Engineer: The target is a TetR/AcrR family transcriptional regulator: MSLAVARKPLRADAARNVDKIITAARQCFREFGPDVPLQTIAMTAGVGPATLFRNFADKEELVLAALNRQLRLTVDPVIEGALADIDAAAGLFRVMESLMDASSADANLLGAVAGRRELLTGITGSLMESISVLLVRGQGQGSLRPDISMTDMFRLLAMLIGVVDTMEPGSDAWRRPLALVEDAIRTTRPARPLPPHVPVPAATTPAAPPLAALEDPELG

The starting minibinder is: MSKEELEDIARLAQALVVIAESRRKRSKDSSYSPSSRAFVFFAKQLRAYVKKFPGGEEIVKKYS

The two are predicted to dock like this:
């Protein structure tokens, strides 16, 4: 059912309505957060509620479409430019920059979908594939250190994402740690060899410590 | 891409989900923080990537 959406080309009127609804949804989620009513989105888009429901079965489907549109509008052109760029290392870091910018700017949109299991139906892994291509090319060009793996790269990205909570929403404070990561891996002569790779362990749920009830939330 | 590397990536995705869920369960309102929401999203992207390779669906299933 979810893959049946848009099997045939939309007519110009219908395509314009879909675009207006998605644009309004992105605006509403950024401005009002994830709990904004669908009727508010329809009003902002200039369409009736029946028109909105004809195009999107529920809020989850609309939020997914808005997320996919955001990624296509902001990240996909950067990926395309990066893959075409002779300088693969520069391309890789423009892609990472675009991801960090999109993640910071769309925190409310991501919040609207994070608890929804159907959120990622359209996710194909093509973004991670592009990062892999750029890493391998940059290593072959001698512009990225040869001794990092895809696991290292994804772990570094996870580290950058993981510290977003220490920053003001929507700020570009992420630029400083990204620049440090760039300097660490965009080198032709690393100062010393990396320690040997250790496989990522199978995850276990940490035991809830008895001290969790004694934590001081004012320190966080 | 070697089987060992695909398993590393799948285990990384699994770890990110476990971290996000552990943090959500400990929060007073059972909600994700921004970084935990991003971890869940990133993990799903990593799993989708692994599934593109031969044997990848089985690997993701093993570490889900």
């Amino acid at each position: 059912m979810s893959l049946a959406v848009a099997r045939k080309p939309l007519r110009a009127d219908a395509a314009r309505n879909v675009d207006k609804i998605i644009t309004a949804a992105r605006q509403c989620f950024r401005e009002f957060g994830p709990d904004v009513p669908l009727q508010t989105i329809a009003m902002t888009a200039g369409v009736g509620p029946a028109t909105l429901f004809r195009n999107f079965a529920d809020k989850e489907e609309l939020v997914l479409a808005a997320l996919n549109r955001q990624l296509r509008l902001t990240v996909d052109p950067v990926i395309e430019g990066a893959l075409a760029d002779i300088d693969a290392a520069a391309g890789l870091f423009r892609v990472m920059e675009s991801l960090m910018d999109a993640s910071s700017a769309d925190a409310n949109l991501l919040g609207a979908v994070a608890g929804r299991r159907e959120l990622l139906t359209g996710i194909t892994g093509s973004l991670m594939e592009s990062i892999s291509v750029l890493l391998v090319r940059g290593q072959g060009q001698g512009s990225l250190r040869p001794d990092i793996s895809m696991t290292d790269m994804f772990r570094l990205l996870a580290m950058l994402i993981g510290v977003v909570d220490t920053m003001e929403p929507g700020s570009d404070a992420w630029r400083r740690p990204l620049a440090l990561v760039e300097d660490a891996i965009r080198t032709t002569r690393p100062a010393r060899p990396l320690p040997p790779h250790v496989p990522v362990p199978a995850a276990t749920t940490p035991a809830a410590p008895p001290l969790a009830a004694l934590e001081d939330p004012e320190l966080g | 891409m070697s089987k060992e590397e695909l398993e590393d990536i799948a285990r990384l995705a699994q770890a990110l989900v476990v971290i996000a869920e552990s943090r959500r369960k400990r929060s007073k309102d059972s909600s994700y923080s921004p970084s935990s929401r991003a971890f869940v999203f990133f993990a799903k992207q990593l799993r989708a990537y692994v599934k593109k390779f031969p044997g990848g669906e089985e690997i993701v299933k093993k570490y889900s």

Analyst: All structures and binding effects here are computed rather than measured, and may be mistaken.

Engineer: Is the binder's A38G variant better, worse, or the same as the starting sequence?

Analyst: Worse, by prediction. In the binder's second helix, A38 only grazes target I161. Glycine gains a backbone hydrogen bond to target D165, but the binder shifts, and its S33 loses a hydrogen bond to that aspartate. Glycine's flexibility may unsettle the helix. The start remains the parent sequence, on which changes are made.

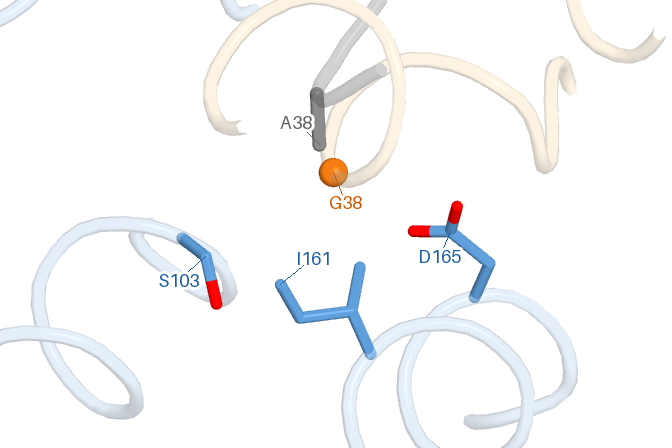
A38G near target S103, I161 and D165, with the old side chain gray, the new one orange and target residues blue. Each close-up shows one of several predicted models, with close polar atoms joined by dashes; the text goes by what most predictions agree on, which may be fewer bonds.

Engineer: Evaluate how E5W+S35H compares with the parent sequence.

Analyst: It probably underperforms by a wide margin. Binder E5, in the first helix, skims target S149, M150 and T151, while binder S35, in the second, sits against target G162 and hydrogen-bonds to D165. The variant cannot be placed reliably. Histidine may crowd the serine's site, but either change could be responsible.

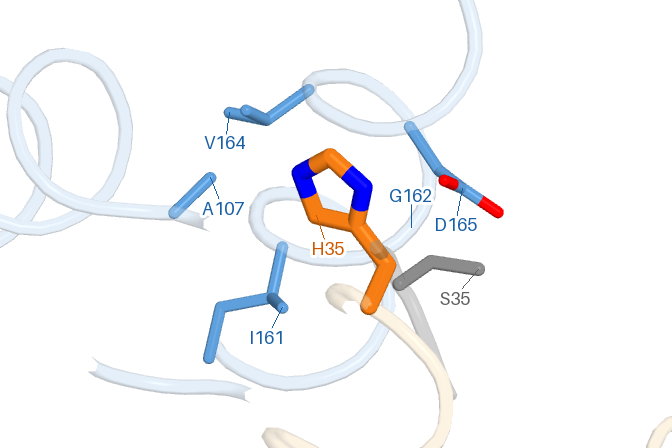
S35H with target I161, G162 and D165.

Engineer: Tell me whether F42D affects binding.

Analyst: It seems to: predicted binding weakens. From the binder's second helix, F42 nestles among target M128, F154, L157, A158 and I161. No dependable bound arrangement emerges with aspartate, plausibly because burying a charge in this oily patch is costly.

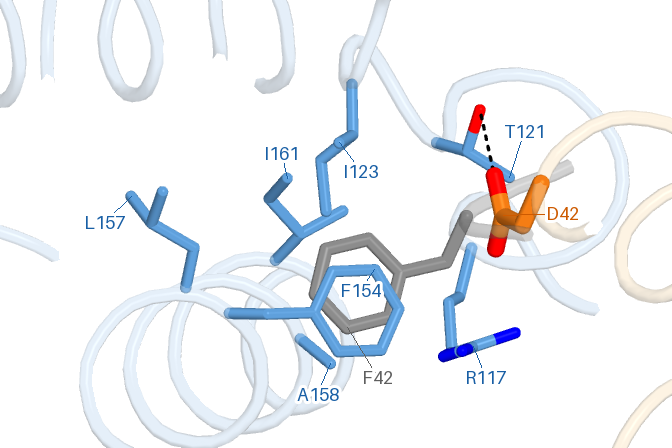
F42D with target F154, L157, A158 and I161.

Engineer: Tell me if D8F+L12Y compromises binding.

Analyst: Yes, predicted binding is severely compromised. On the binder's first helix, D8 hydrogen-bonds to target H197 and the V200 backbone, while binder L12 rests against target F154 and R155. Phenylalanine's side chain cannot make those bonds, and tyrosine may be too bulky. The variant's placement is uncertain, and the effects cannot be separated.

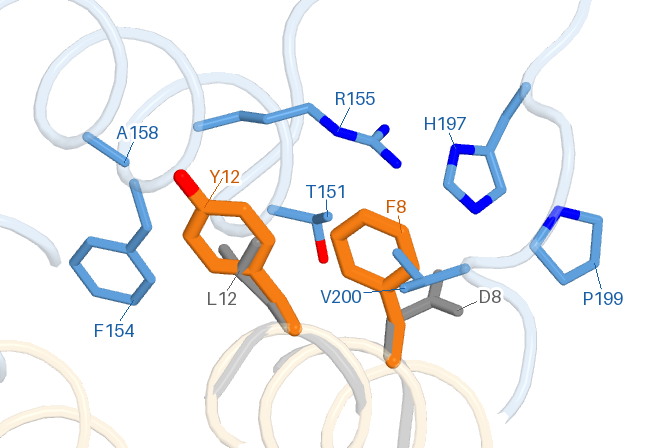
D8F+L12Y laid onto the parent sequence's pose, with target F154, R155, H197 and V200.

Engineer: Does E5Y weaken or strengthen binding?

Analyst: It is expected to weaken it. Tyrosine finds no lasting partner where glutamate brushes the target. Binder M1 also loses target M150, and binder Y49 loses target F154, so the cost may be indirect.

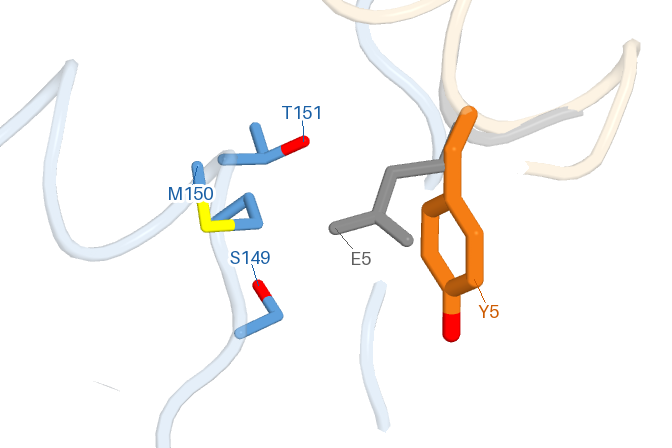
E5Y with target S149, M150 and T151.

Engineer: Is Q45M better, worse, or the same as the parent sequence?

Analyst: Far better, in the prediction. On the binder's second helix, glutamine lies against target I123 and M128. Methionine keeps target M128 and reaches L99 and T124, while nearby binder F41 trades target L67 for V113 and T124. A flexible, nonpolar side chain probably suits this largely hydrophobic site better than an amide does. Q45M joins the parent sequence.

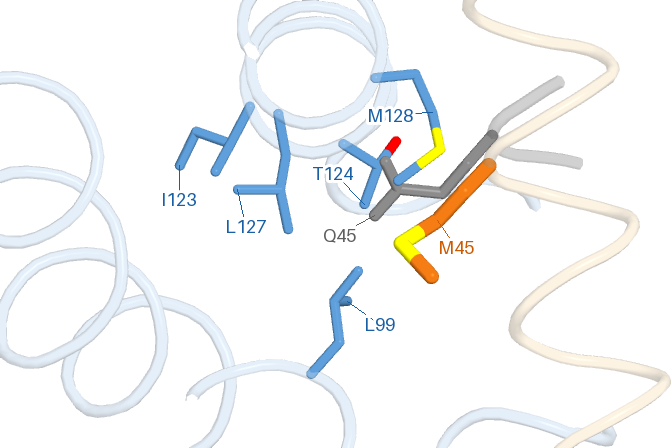
Q45M with target L99, I123, T124 and M128.

Engineer: Evaluate F39I against this parent sequence.

Analyst: Its predicted binding is about a match. Binder F39, on the second helix, covers target A158, I161 and G162, of which isoleucine keeps only G162. Gains elsewhere may compensate, including a hydrogen bond from binder D8 to target T151. The change is not kept.

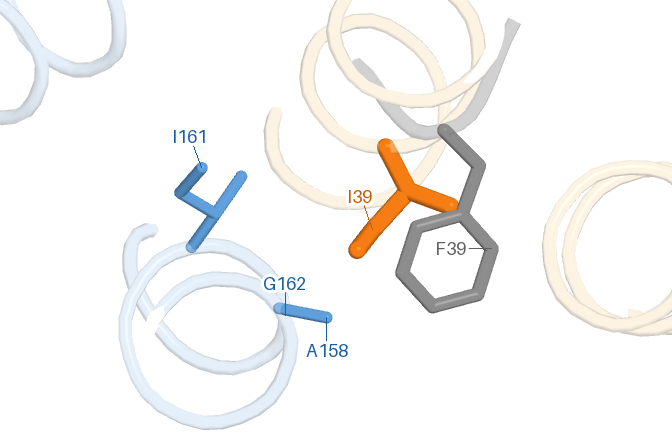
F39I with target A158, I161 and G162.

Engineer: Tell me whether S33N affects binding.

Analyst: It appears to: modelled binding weakens. Binder S33, in the loop before the second helix, hydrogen-bonds to target D165, whereas asparagine makes no consistent contact. Although both are polar, the bond probably depends on the reach and direction of serine's hydroxyl.

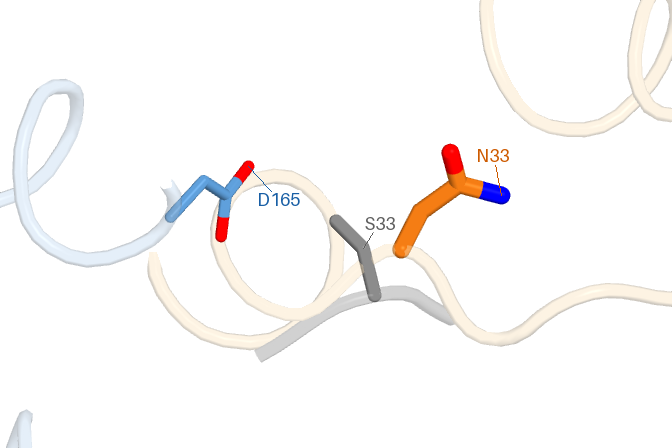
S33N with target D165.

Engineer: Tell me if L16K+K51E compromises binding.

Analyst: Yes, it is predicted to. Binder L16, on the first helix, leans on target A158, which lysine hardly touches. On the second helix, binder position 51 swaps a salt bridge with target E118 for one with R117. Binder S33 also loses its bond to target D165. Putting a charge beside a nonpolar surface may be the cost, though neither change is isolated.

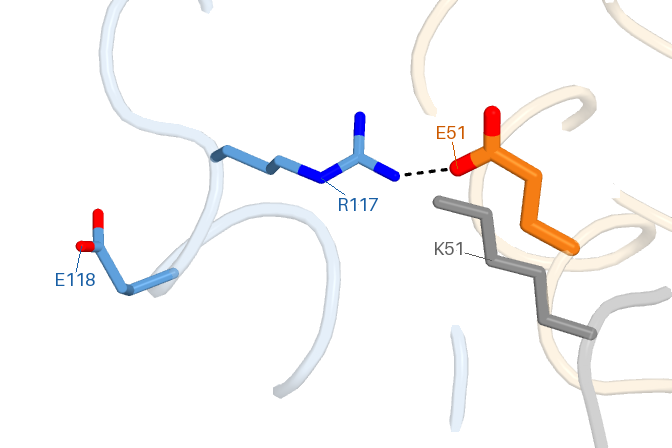
K51E with target R117 and E118.

Engineer: Does R11T weaken or strengthen binding?

Analyst: It weakens computed binding. Binder R11, on the first helix, lies along the target loop at V200, P201 and A202 and hydrogen-bonds to the V200 backbone. Threonine loses that bond and the proline contact, and binder Q14 and V18 let go of target A203. It may be too short to secure the loop.

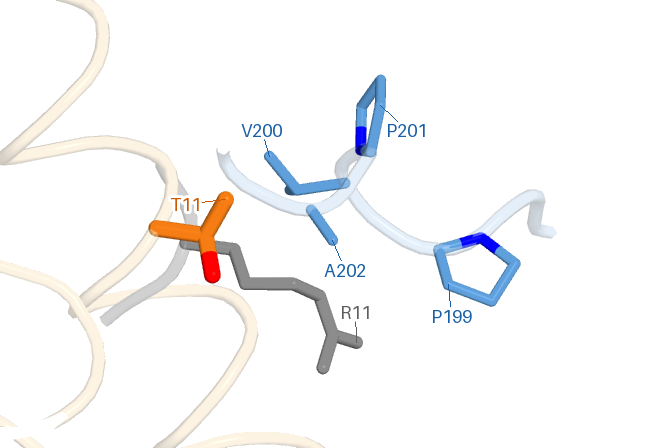
R11T with target V200, P201 and A202.

Engineer: Is R11F better, worse, or the same as the parent sequence?

Analyst: Worse, as modelled. The ring meets target V200 and P201 but cannot supply the hydrogen bond. The binder shifts, and its Q14 and V18 again lose target A203. Together with threonine, this suggests that the position needs both length and a hydrogen-bond donor.

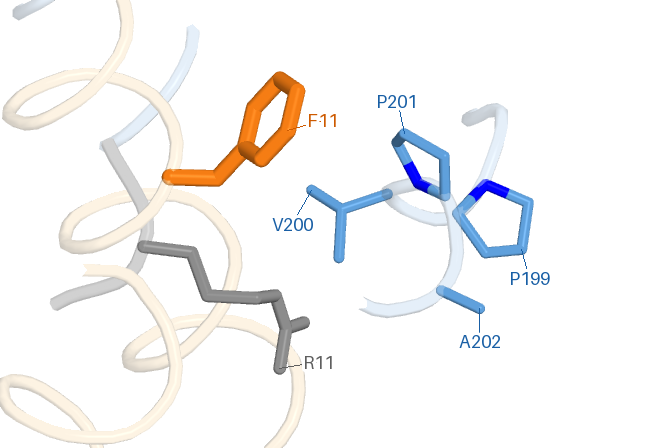
R11F with target V200, P201 and A202.

Engineer: Evaluate how A48Q affects this binder.

Analyst: It probably matches the parent sequence. Binder A48, on the second helix, contacts target T121, while glutamine only skirts target T124 and G125. Binder D8 gains target T151 and binder F41 loses some packing, with no evident net benefit. Alanine stays.

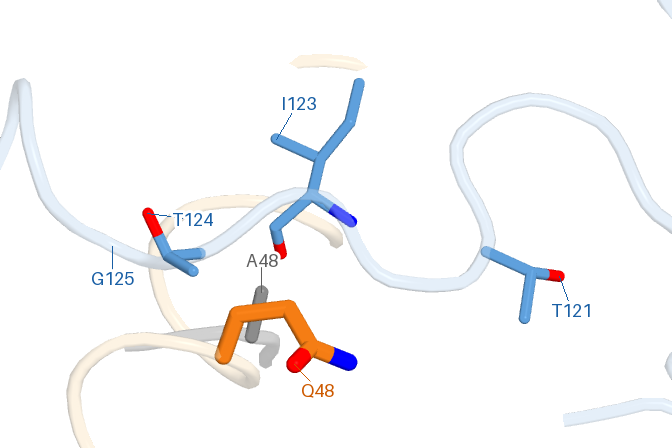
A48Q with target T121, T124 and G125.

Engineer: Tell me whether Y49F affects binding.

Analyst: It seems to: predicted binding improves. Either ring, on the binder's second helix, fits against target M128, E129, S132 and F154. Removing the hydroxyl gives up a hydrogen bond to target S132, which perhaps does not repay the cost of taking that group out of water. Binder E5 and D8 also gain contact with target M150 and T151, respectively. Y49F is carried forward alongside Q45M.

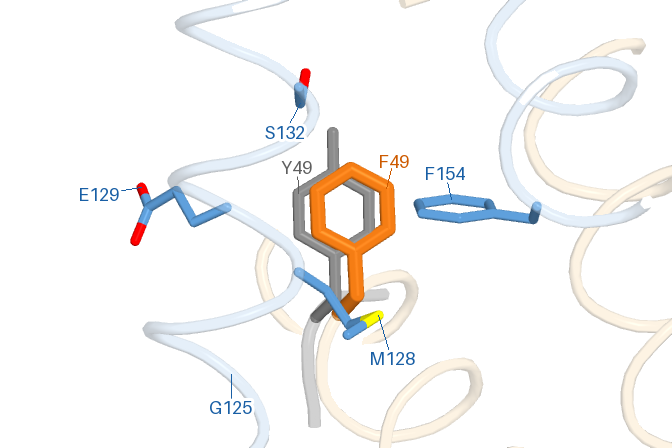
Y49F with target M128, E129, S132 and F154.

Engineer: Tell me if P34Y+K44I compromises binding.

Analyst: No, predicted binding is about the same. At the start of the binder's second helix, P34 touches target D165. Tyrosine instead hydrogen-bonds to the target backbone at S103 and S104 and contacts A107 and V164. Farther along, binder K44 grazes target A114, while isoleucine meets target L120. Binder L16 loses target A158, but the contacts do not clearly explain the lack of gain. Neither change is kept.

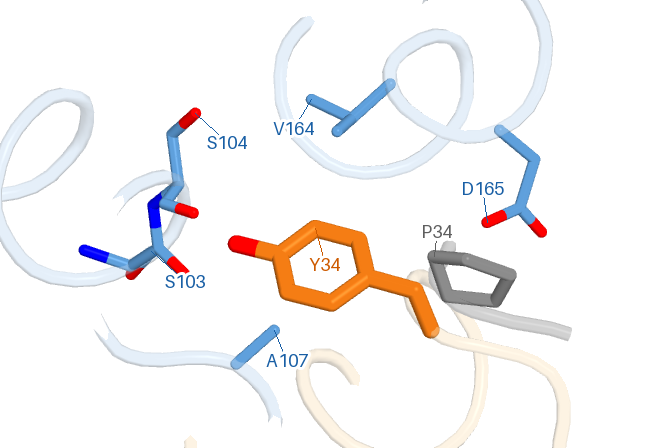
P34Y with target S103, S104, A107 and V164.

Engineer: Does R37I+K44D weaken or strengthen binding?

Analyst: It is predicted to strengthen it. Both original residues, on the binder's second helix, make only glancing contact in the parent sequence. Binder I37 settles against target A107, L110 and G111, and binder D44 forms a salt bridge with target R117, which binder V40 and F41 now also touch. Nonpolar packing and complementary charge may both help, though their shares are unknown. Both changes enter the parent sequence.

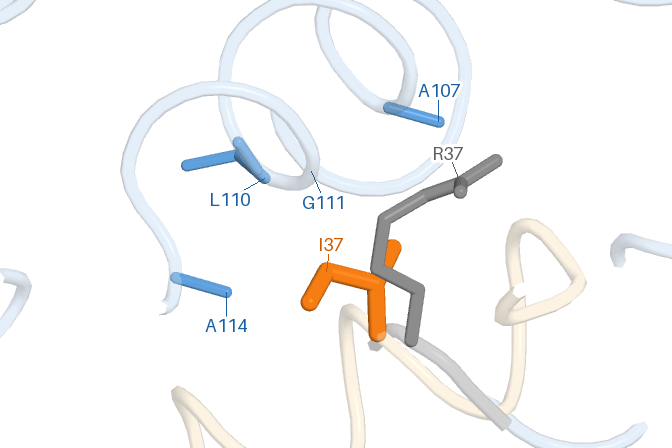
R37I with target A107, L110 and G111.

Engineer: Is I9L+F41L better, worse, or the same as the parent sequence?

Analyst: Worse, by prediction. On the binder's first helix, L9 keeps isoleucine's contacts with target M150 and F154 and adds T151. On the second, binder F41 spans target L110, A114, R117 and L120, of which leucine retains only R117. Losing the broad ring is the likelier cause, but the pair cannot establish that.

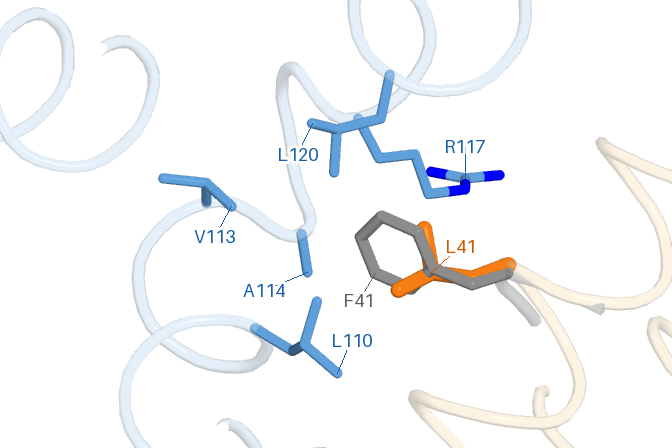
F41L with target L110, A114, R117 and L120.

Engineer: Which design is best overall?

Analyst: R37I+K44D+Q45M+Y49F, which is predicted to bind far better than the start and has a confidently modelled interface. Its sequence is: MSKEELEDIARLAQALVVIAESRRKRSKDSSYSPSSIAFVFFADMLRAFVKKFPGGEEIVKKYS

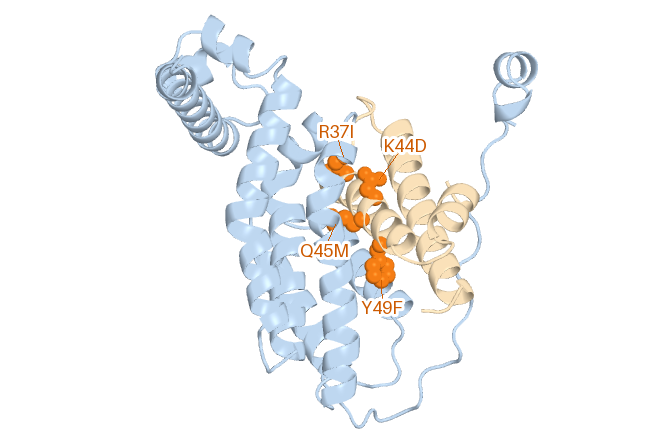
The whole final complex, with the target pale blue, the binder pale orange and side chains that differ from the start as orange spheres.

Engineer: What does this target want from a binder?

Analyst: The predictions favor a nonpolar face on the binder's second helix: phenylalanine at 42 and 49 against target M128 and F154, and methionine at 45 near target T124 and M128. On evidence from paired changes, they also favor binder I37 and F41 around target L110, and binder D44 opposite target R117.

Around that face, they favor precisely placed polar groups: binder S33 and probably S35 at target D165, and binder R11 and probably D8 at the target loop around V200. The binder's L12 and L16 seem worth retaining, although neither is varied alone.

Binder positions 39 and 48 tolerate isoleucine and glutamine, respectively, without benefit. The predictions argue against aspartate at binder position 42, glycine at 38, tyrosine at 5, and replacements that drop the hydrogen bonds at 11 or 33.